The target is calglandulin from Bifurcata.

Target sequence: MAHWLSEEQLAIFKEAFSHFDQDGNGSVSPDELGTVMRSLEHVLSHLGEKFTDERMDAMVKEADVDGNGKVNYEEFLRLMMEL

Starting minibinder: SRVKKRVRNLAKDFVEVLKAIRRAIIKAQKAGDKKIVKKLKITAIGLTGYVVIRLKRAGLISKKTRRQIVLNLPKLADNDFKALKNIIDLLEGV

Folding the sequences together gives this model.
């Protein structure tokens, strides 16, 4: 575990990852990324931020293009640990 | 390479999303909507992690820049939204 992070900070990072990992399998697929991005567009629209569904869909499609679009929880945590 | 160009373009698109999130956080804070602020914060943290991992896999981000971005994530988790601006600026320099 990252010793320099508080328990509250770690809980927020876990919550952030869990927000994307909707089926709870320990990784974020391009499909799950797409679900989050569409939900985000809805929230942004209600706050007056224009960011179209077409742009979101293109981003998700590009994320999947090289077959390397899946990100797992260990990678997310390792990012914090490799400081 | 073609893979590096695609990942770089992907990162640019996610930077624009992070900018929109930051503007939305400011609006939600002014409206007193703590639930929306938290949702936007959590989304920004997850997207930042995703983008940094994709840039790292592609060899497009230096270790120094990656570390600078990651040091801002705990601050963002603590509701220091200047950290989100710092993350955006660092990603734009990639």

Every binding outcome here was judged from predicted structures, so neither the outcomes nor the structures were measured.

The first trial made the binder change P74→R, and predicted affinity was much higher. Proline in helix 3 had rested against the target's W4, L5, Q9 and F13. Arginine gave up W4 but reached L83 and hydrogen-bonded to the backbones of H3 and M80, which probably helped by engaging both ends of the target chain. This variant became the baseline for further changes.

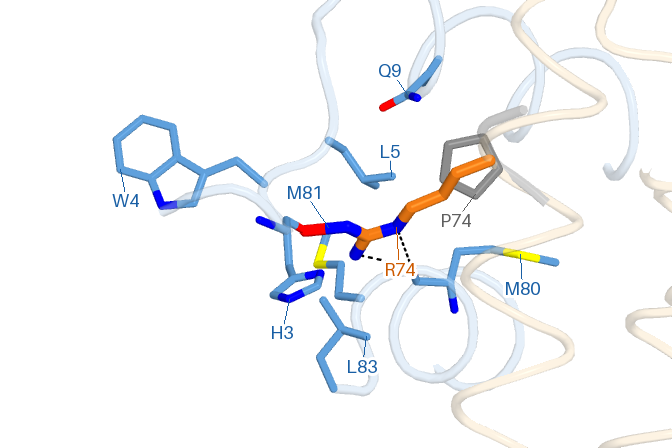
P74→R near the target's H3, Q9 and M80, with the old side chain gray, the new one orange and target residues blue. Only one of the repeated predictions is pictured each time, with dashes for its possible hydrogen bonds; the text goes by what most predictions agree on, which may be fewer bonds.

Trial 2 combined D13→W, K38→I and R54→W, leaving predicted affinity about the same. Salt bridges to the target's R55, E15 and D66 disappeared, while the tryptophans lay against its M56, M59, A63 and G69. Nonpolar contact may have offset the lost charge pairs. The baseline was kept.

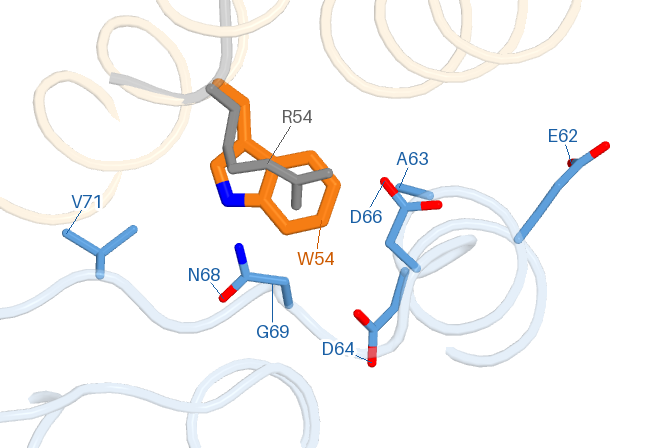
R54→W beside the target's A63, D66 and G69.

With I42→N and R66→N, trial 3 was expected to be a weaker binder and was set aside. In helix 2, N42 hydrogen-bonded to the target's E15 but lost isoleucine's contacts with I12 and H19. In helix 3, a salt bridge to the target's E82 became a hydrogen bond. Either loss could have been responsible.

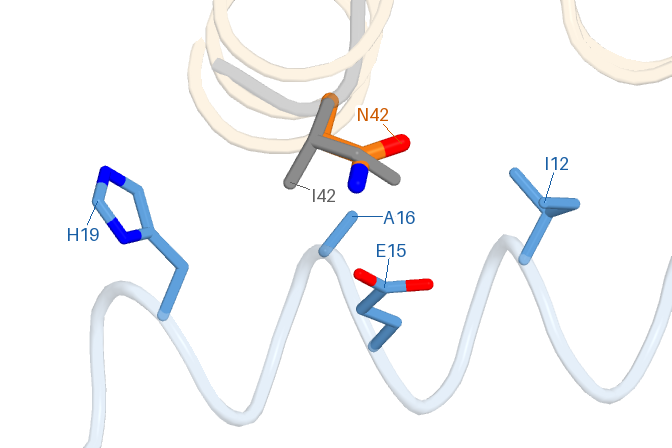
I42→N among the target's I12, E15, A16 and H19.

Trial 4 introduced F14→R, I21→L and A77→Q, and predicted affinity was far lower. Positions 14 and 21 in helix 1 lost hydrophobic contact with the target's L33 and L40, respectively. Q77 kept alanine's neighbors but may have crowded them. None of these changes was carried forward.

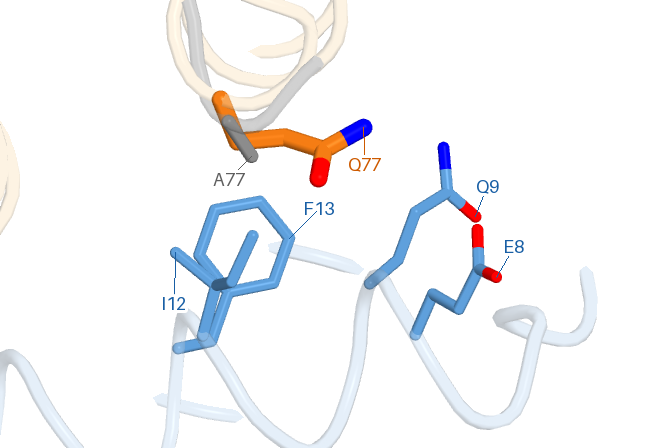
A77→Q facing the target's Q9, I12 and F13.

K41→M and V70→I, in trial 5, made little difference to predicted affinity. Methionine settled against the target's I12, which lysine had only grazed, and I70 added the target's E82 to valine's contacts with L79 and M80. Some packing was lost elsewhere, and the baseline stood.

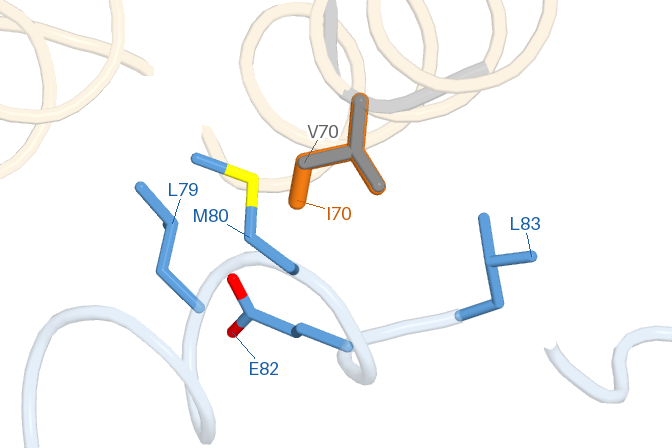
V70→I beside the target's L79, M80 and E82.

Trial 6 tested the binder's L47→I alone, and predicted affinity held steady, as did the baseline. Both isomers touched the target's F20 and M37 from helix 2, suggesting that this hydrophobic patch tolerated either branching pattern.

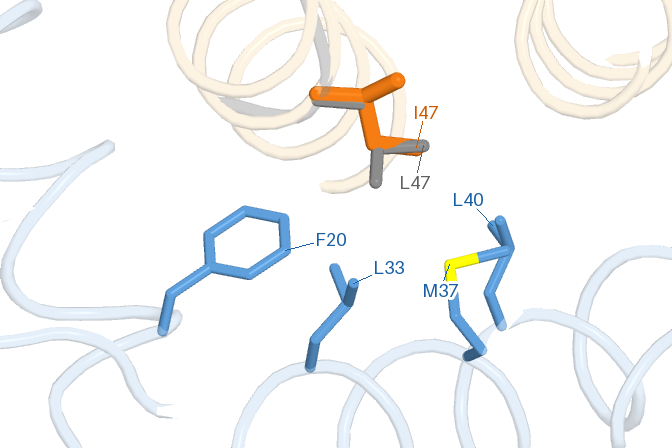
The binder's L47→I near the target's F20 and M37.

Pairing V70→I with D78→S in trial 7 gave similar predicted affinity. Isoleucine extended to the target's E82 and L83, while serine preserved aspartate's hydrogen bond to the target's Q9 with less packing. Neither change was adopted.

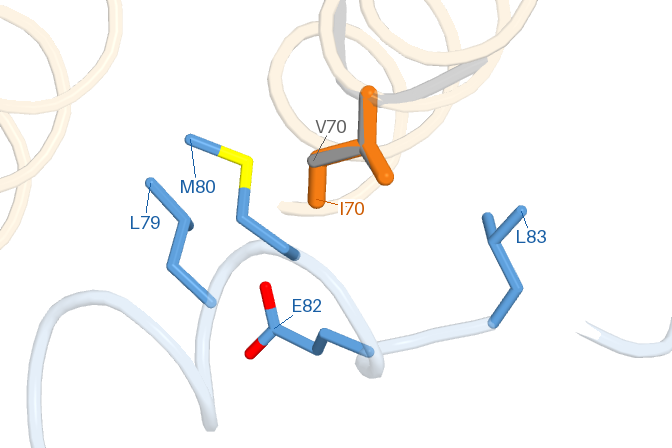
V70→I with the target's L79, M80, E82 and L83.

Trial 8, carrying R6→I, R67→W and L73→V, was expected to bind about as well as the baseline and did not replace it. Position 6 lost its salt bridge to the target's E62 but still touched E62 and V65. W67 added the target's E82 alongside L83, and V73 retained leucine's partners, so the contact surface was largely preserved.

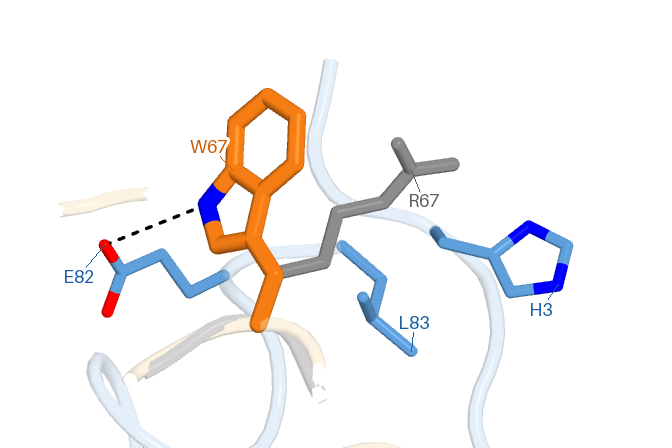
R67→W next to the target's E82 and L83.

For R54→E, K63→R and A77→K in trial 9, predicted affinity was much lower, and the variant was dropped. Position 54 in helix 2 lost hydrogen bonds to the target's A63 and N68 backbones and its salt bridge to D66, which glutamate may have repelled. K77 lost the target's Q9, while position 63 had made little contact to begin with.

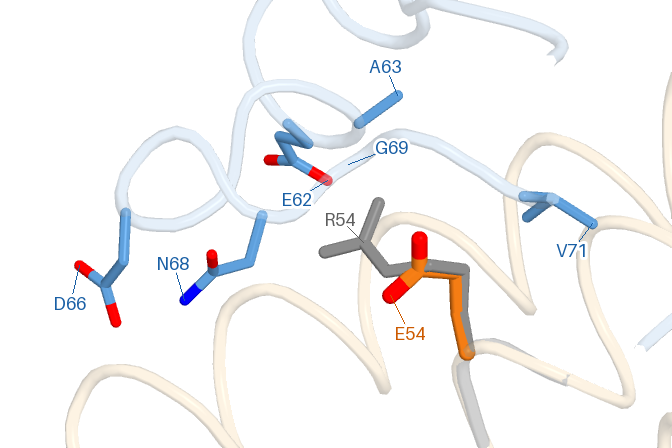
R54→E near the target's A63, D66 and N68.

Trial 10 made R6→G and K39→L, and predicted affinity was higher. Glycine surrendered the salt bridge to the target's E62, and leucine only brushed the target's V43, where lysine had packed. Elsewhere, the binder's N9 and Y50 gained contact with the target's E62 and A63, respectively. The contacts did not clearly explain the gain. Both changes entered the baseline.

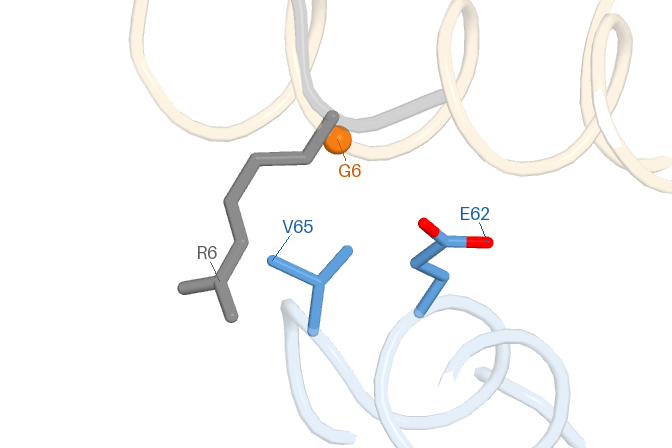
R6→G opposite the target's E62 and V65.

L10→H with Y50→Q gave trial 11 a lower predicted affinity, so neither was kept. Tyrosine in helix 2 had sat among the target's L33, A63 and V71 and hydrogen-bonded to the G69 backbone, whereas glutamine touched only V28. Losing the ring was a plausible cause, although H10 also traded packing against the target's M59 for hydrogen bonds.

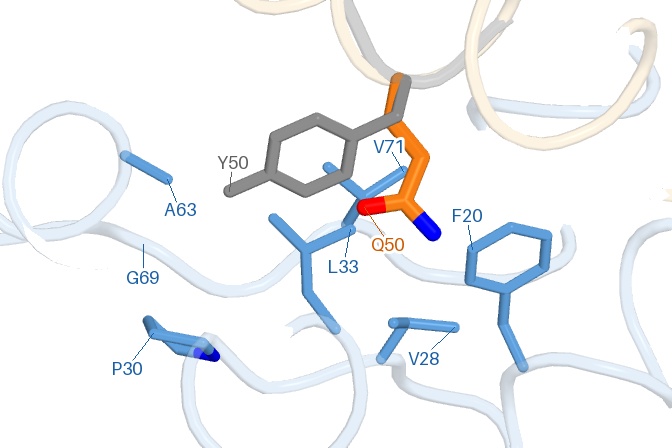
Y50→Q among the target's V28, L33, G69 and V71.

In trial 12, R66→K left predicted affinity essentially unchanged and the baseline in place. Lysine leaned on the target's L79 instead of pairing with E82, suggesting that this salt bridge was replaceable.

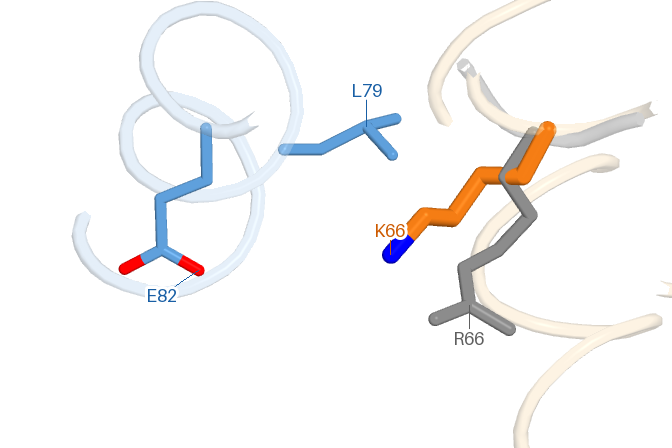
R66→K near the target's L79 and E82.

Trial 13 brought together V3→F, I21→L and I42→L, with no appreciable shift in predicted affinity. Position 3 still touched the target's D66, position 21 moved from the target's L40 to L44, and position 42 kept its partners E15 and A16 but lost H19. These hydrophobic swaps seemed tolerated but were not retained.

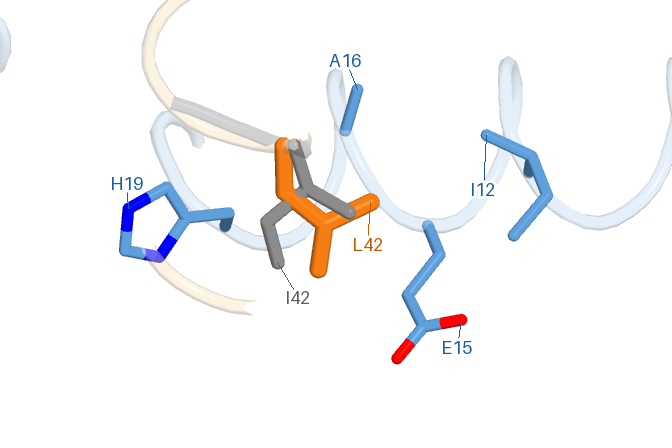
I42→L beside the target's E15, A16 and H19.

The variant in trial 14, Y50→T plus A77→Y, was expected to be a much weaker binder and was discarded. Of tyrosine's target partners, T50 kept only V71, losing the G69 hydrogen bond too. Y77 hydrogen-bonded to the target's E8 but left Q9 and F13. One side chain may have been too small for its site and the other too large.

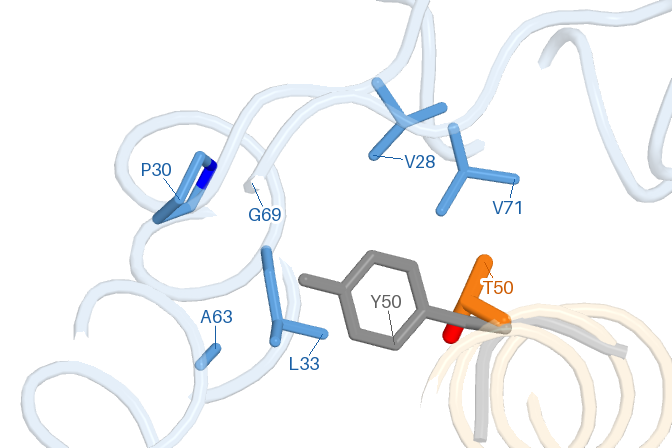
Y50→T with the target's L33, A63, G69 and V71.

Trial 15 tested A24→Q, K41→V and R54→W; predicted affinity was far lower, and the baseline stayed. Q24 gained a hydrogen bond to the target's E49, but the binder's nearby K27 lost one to the target's L47 backbone. V41 lost the target's I12, and W54 abandoned the D66 salt bridge for the target's L33 and V71, possibly crowding the binder's Y50. Since R54→W had appeared in trial 2 without a net penalty, it could not simply be blamed.

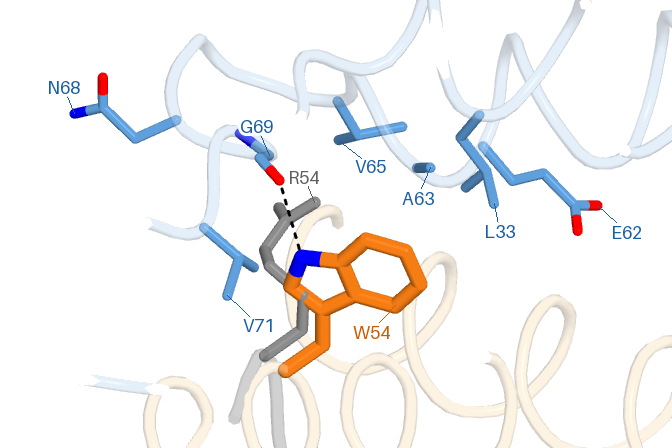
R54→W among the target's L33, A63, G69 and V71.

After A24→P and A77→M in trial 16, predicted affinity was lower, and both were left behind. Each touched more of the target than alanine had, yet the binder's K27 lost its hold on the target's L47. Proline, which lacks a backbone hydrogen-bond donor, may have distorted helix 1, and methionine may have been too bulky beside the target's I12 and F13.

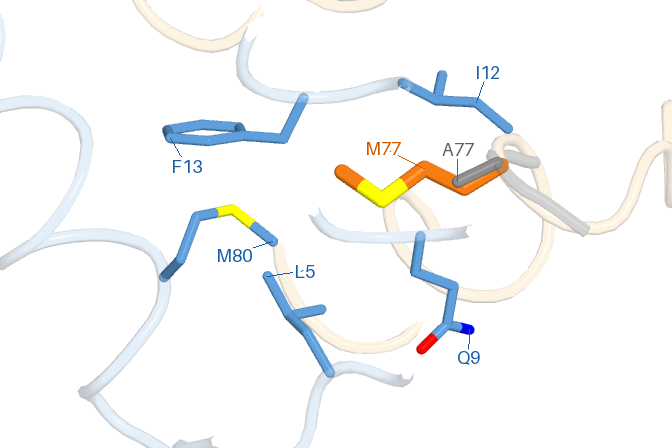
A77→M near the target's Q9, I12, F13 and M80.

Trial 17 combined F14→G, K38→H and R54→L, and was expected to be a stronger binder. H38 replaced a salt bridge to the target's E15 with a hydrogen bond and packing. L54 rested on the target's A63 in place of arginine's polar bonds. G14 lost most of phenylalanine's contact with the target's L33 and M59, while the binder's T43 and Y50 gained the target's F20 and V28, respectively. Helix 2 may have seated better, though no single change could be credited. All three joined the baseline.

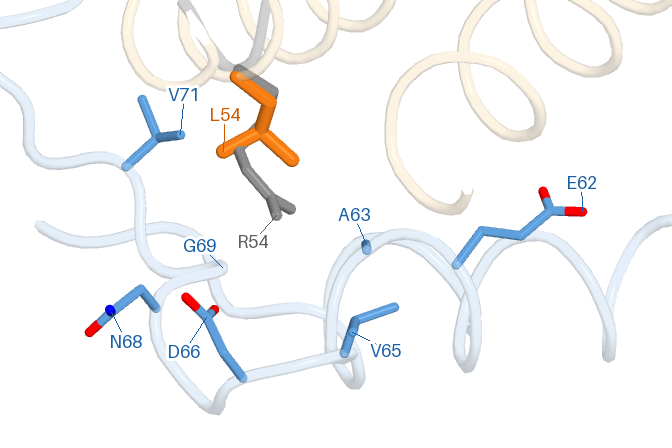
R54→L beside the target's A63, D66 and N68.

On its own in trial 18, K41→M gave much the same predicted affinity and was not kept. Methionine touched the target's I12 just as lysine had, so lysine's hydrocarbon stem may already have sufficed.

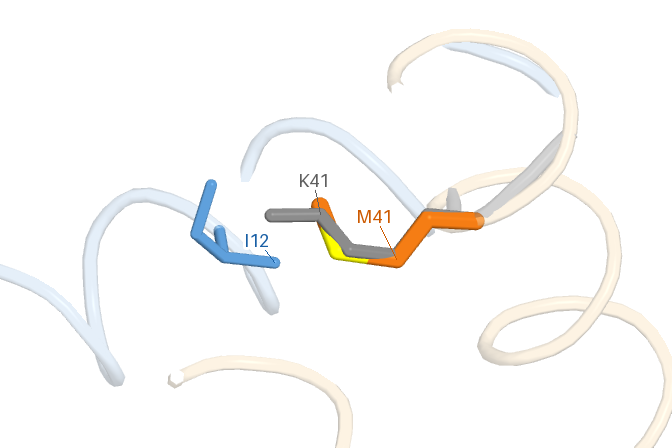
K41→M next to the target's I12.

The best design overall came from trial 17 and carried R6→G, F14→G, K38→H, K39→L, R54→L and P74→R. Its predicted affinity was much higher than that of the starting design, and its interface was modelled with confidence.

Final sequence: SRVKKGVRNLAKDGVEVLKAIRRAIIKAQKAGDKKIVHLLKITAIGLTGYVVILLKRAGLISKKTRRQIVLNLRKLADNDFKALKNIIDLLEGV

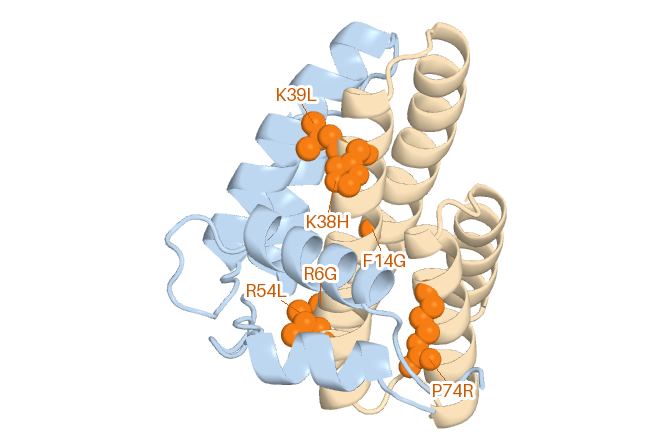
The final complex, with the target pale blue, the binder pale orange and side chains that differ from the start as orange spheres.

Against this target, the predictions favored a hydrophobic center edged by polar bonds. The clearest preference was for arginine at binder position 74, reaching the target's H3 and M80 backbones. Combined changes also pointed to tyrosine at 50, among the target's L33, A63 and V71, a branched hydrophobic residue at 42, and small alanines at 24 and 77. The binder's V17, I45 and I53 supplied further packing, and its R23, K27 and R57 paired with target glutamates, though none of these was varied.

Conservative swaps were tolerated at binder positions 41, 47, 66 and 70, and salt bridges from 6, 38 and 54 were dispensable in the combinations tried. The predictions disfavored variants with glutamate at 54 near the target's D66, a smaller polar residue at 50, asparagine at 42, or larger residues at 24 and 77, although each of these was tested only alongside other changes.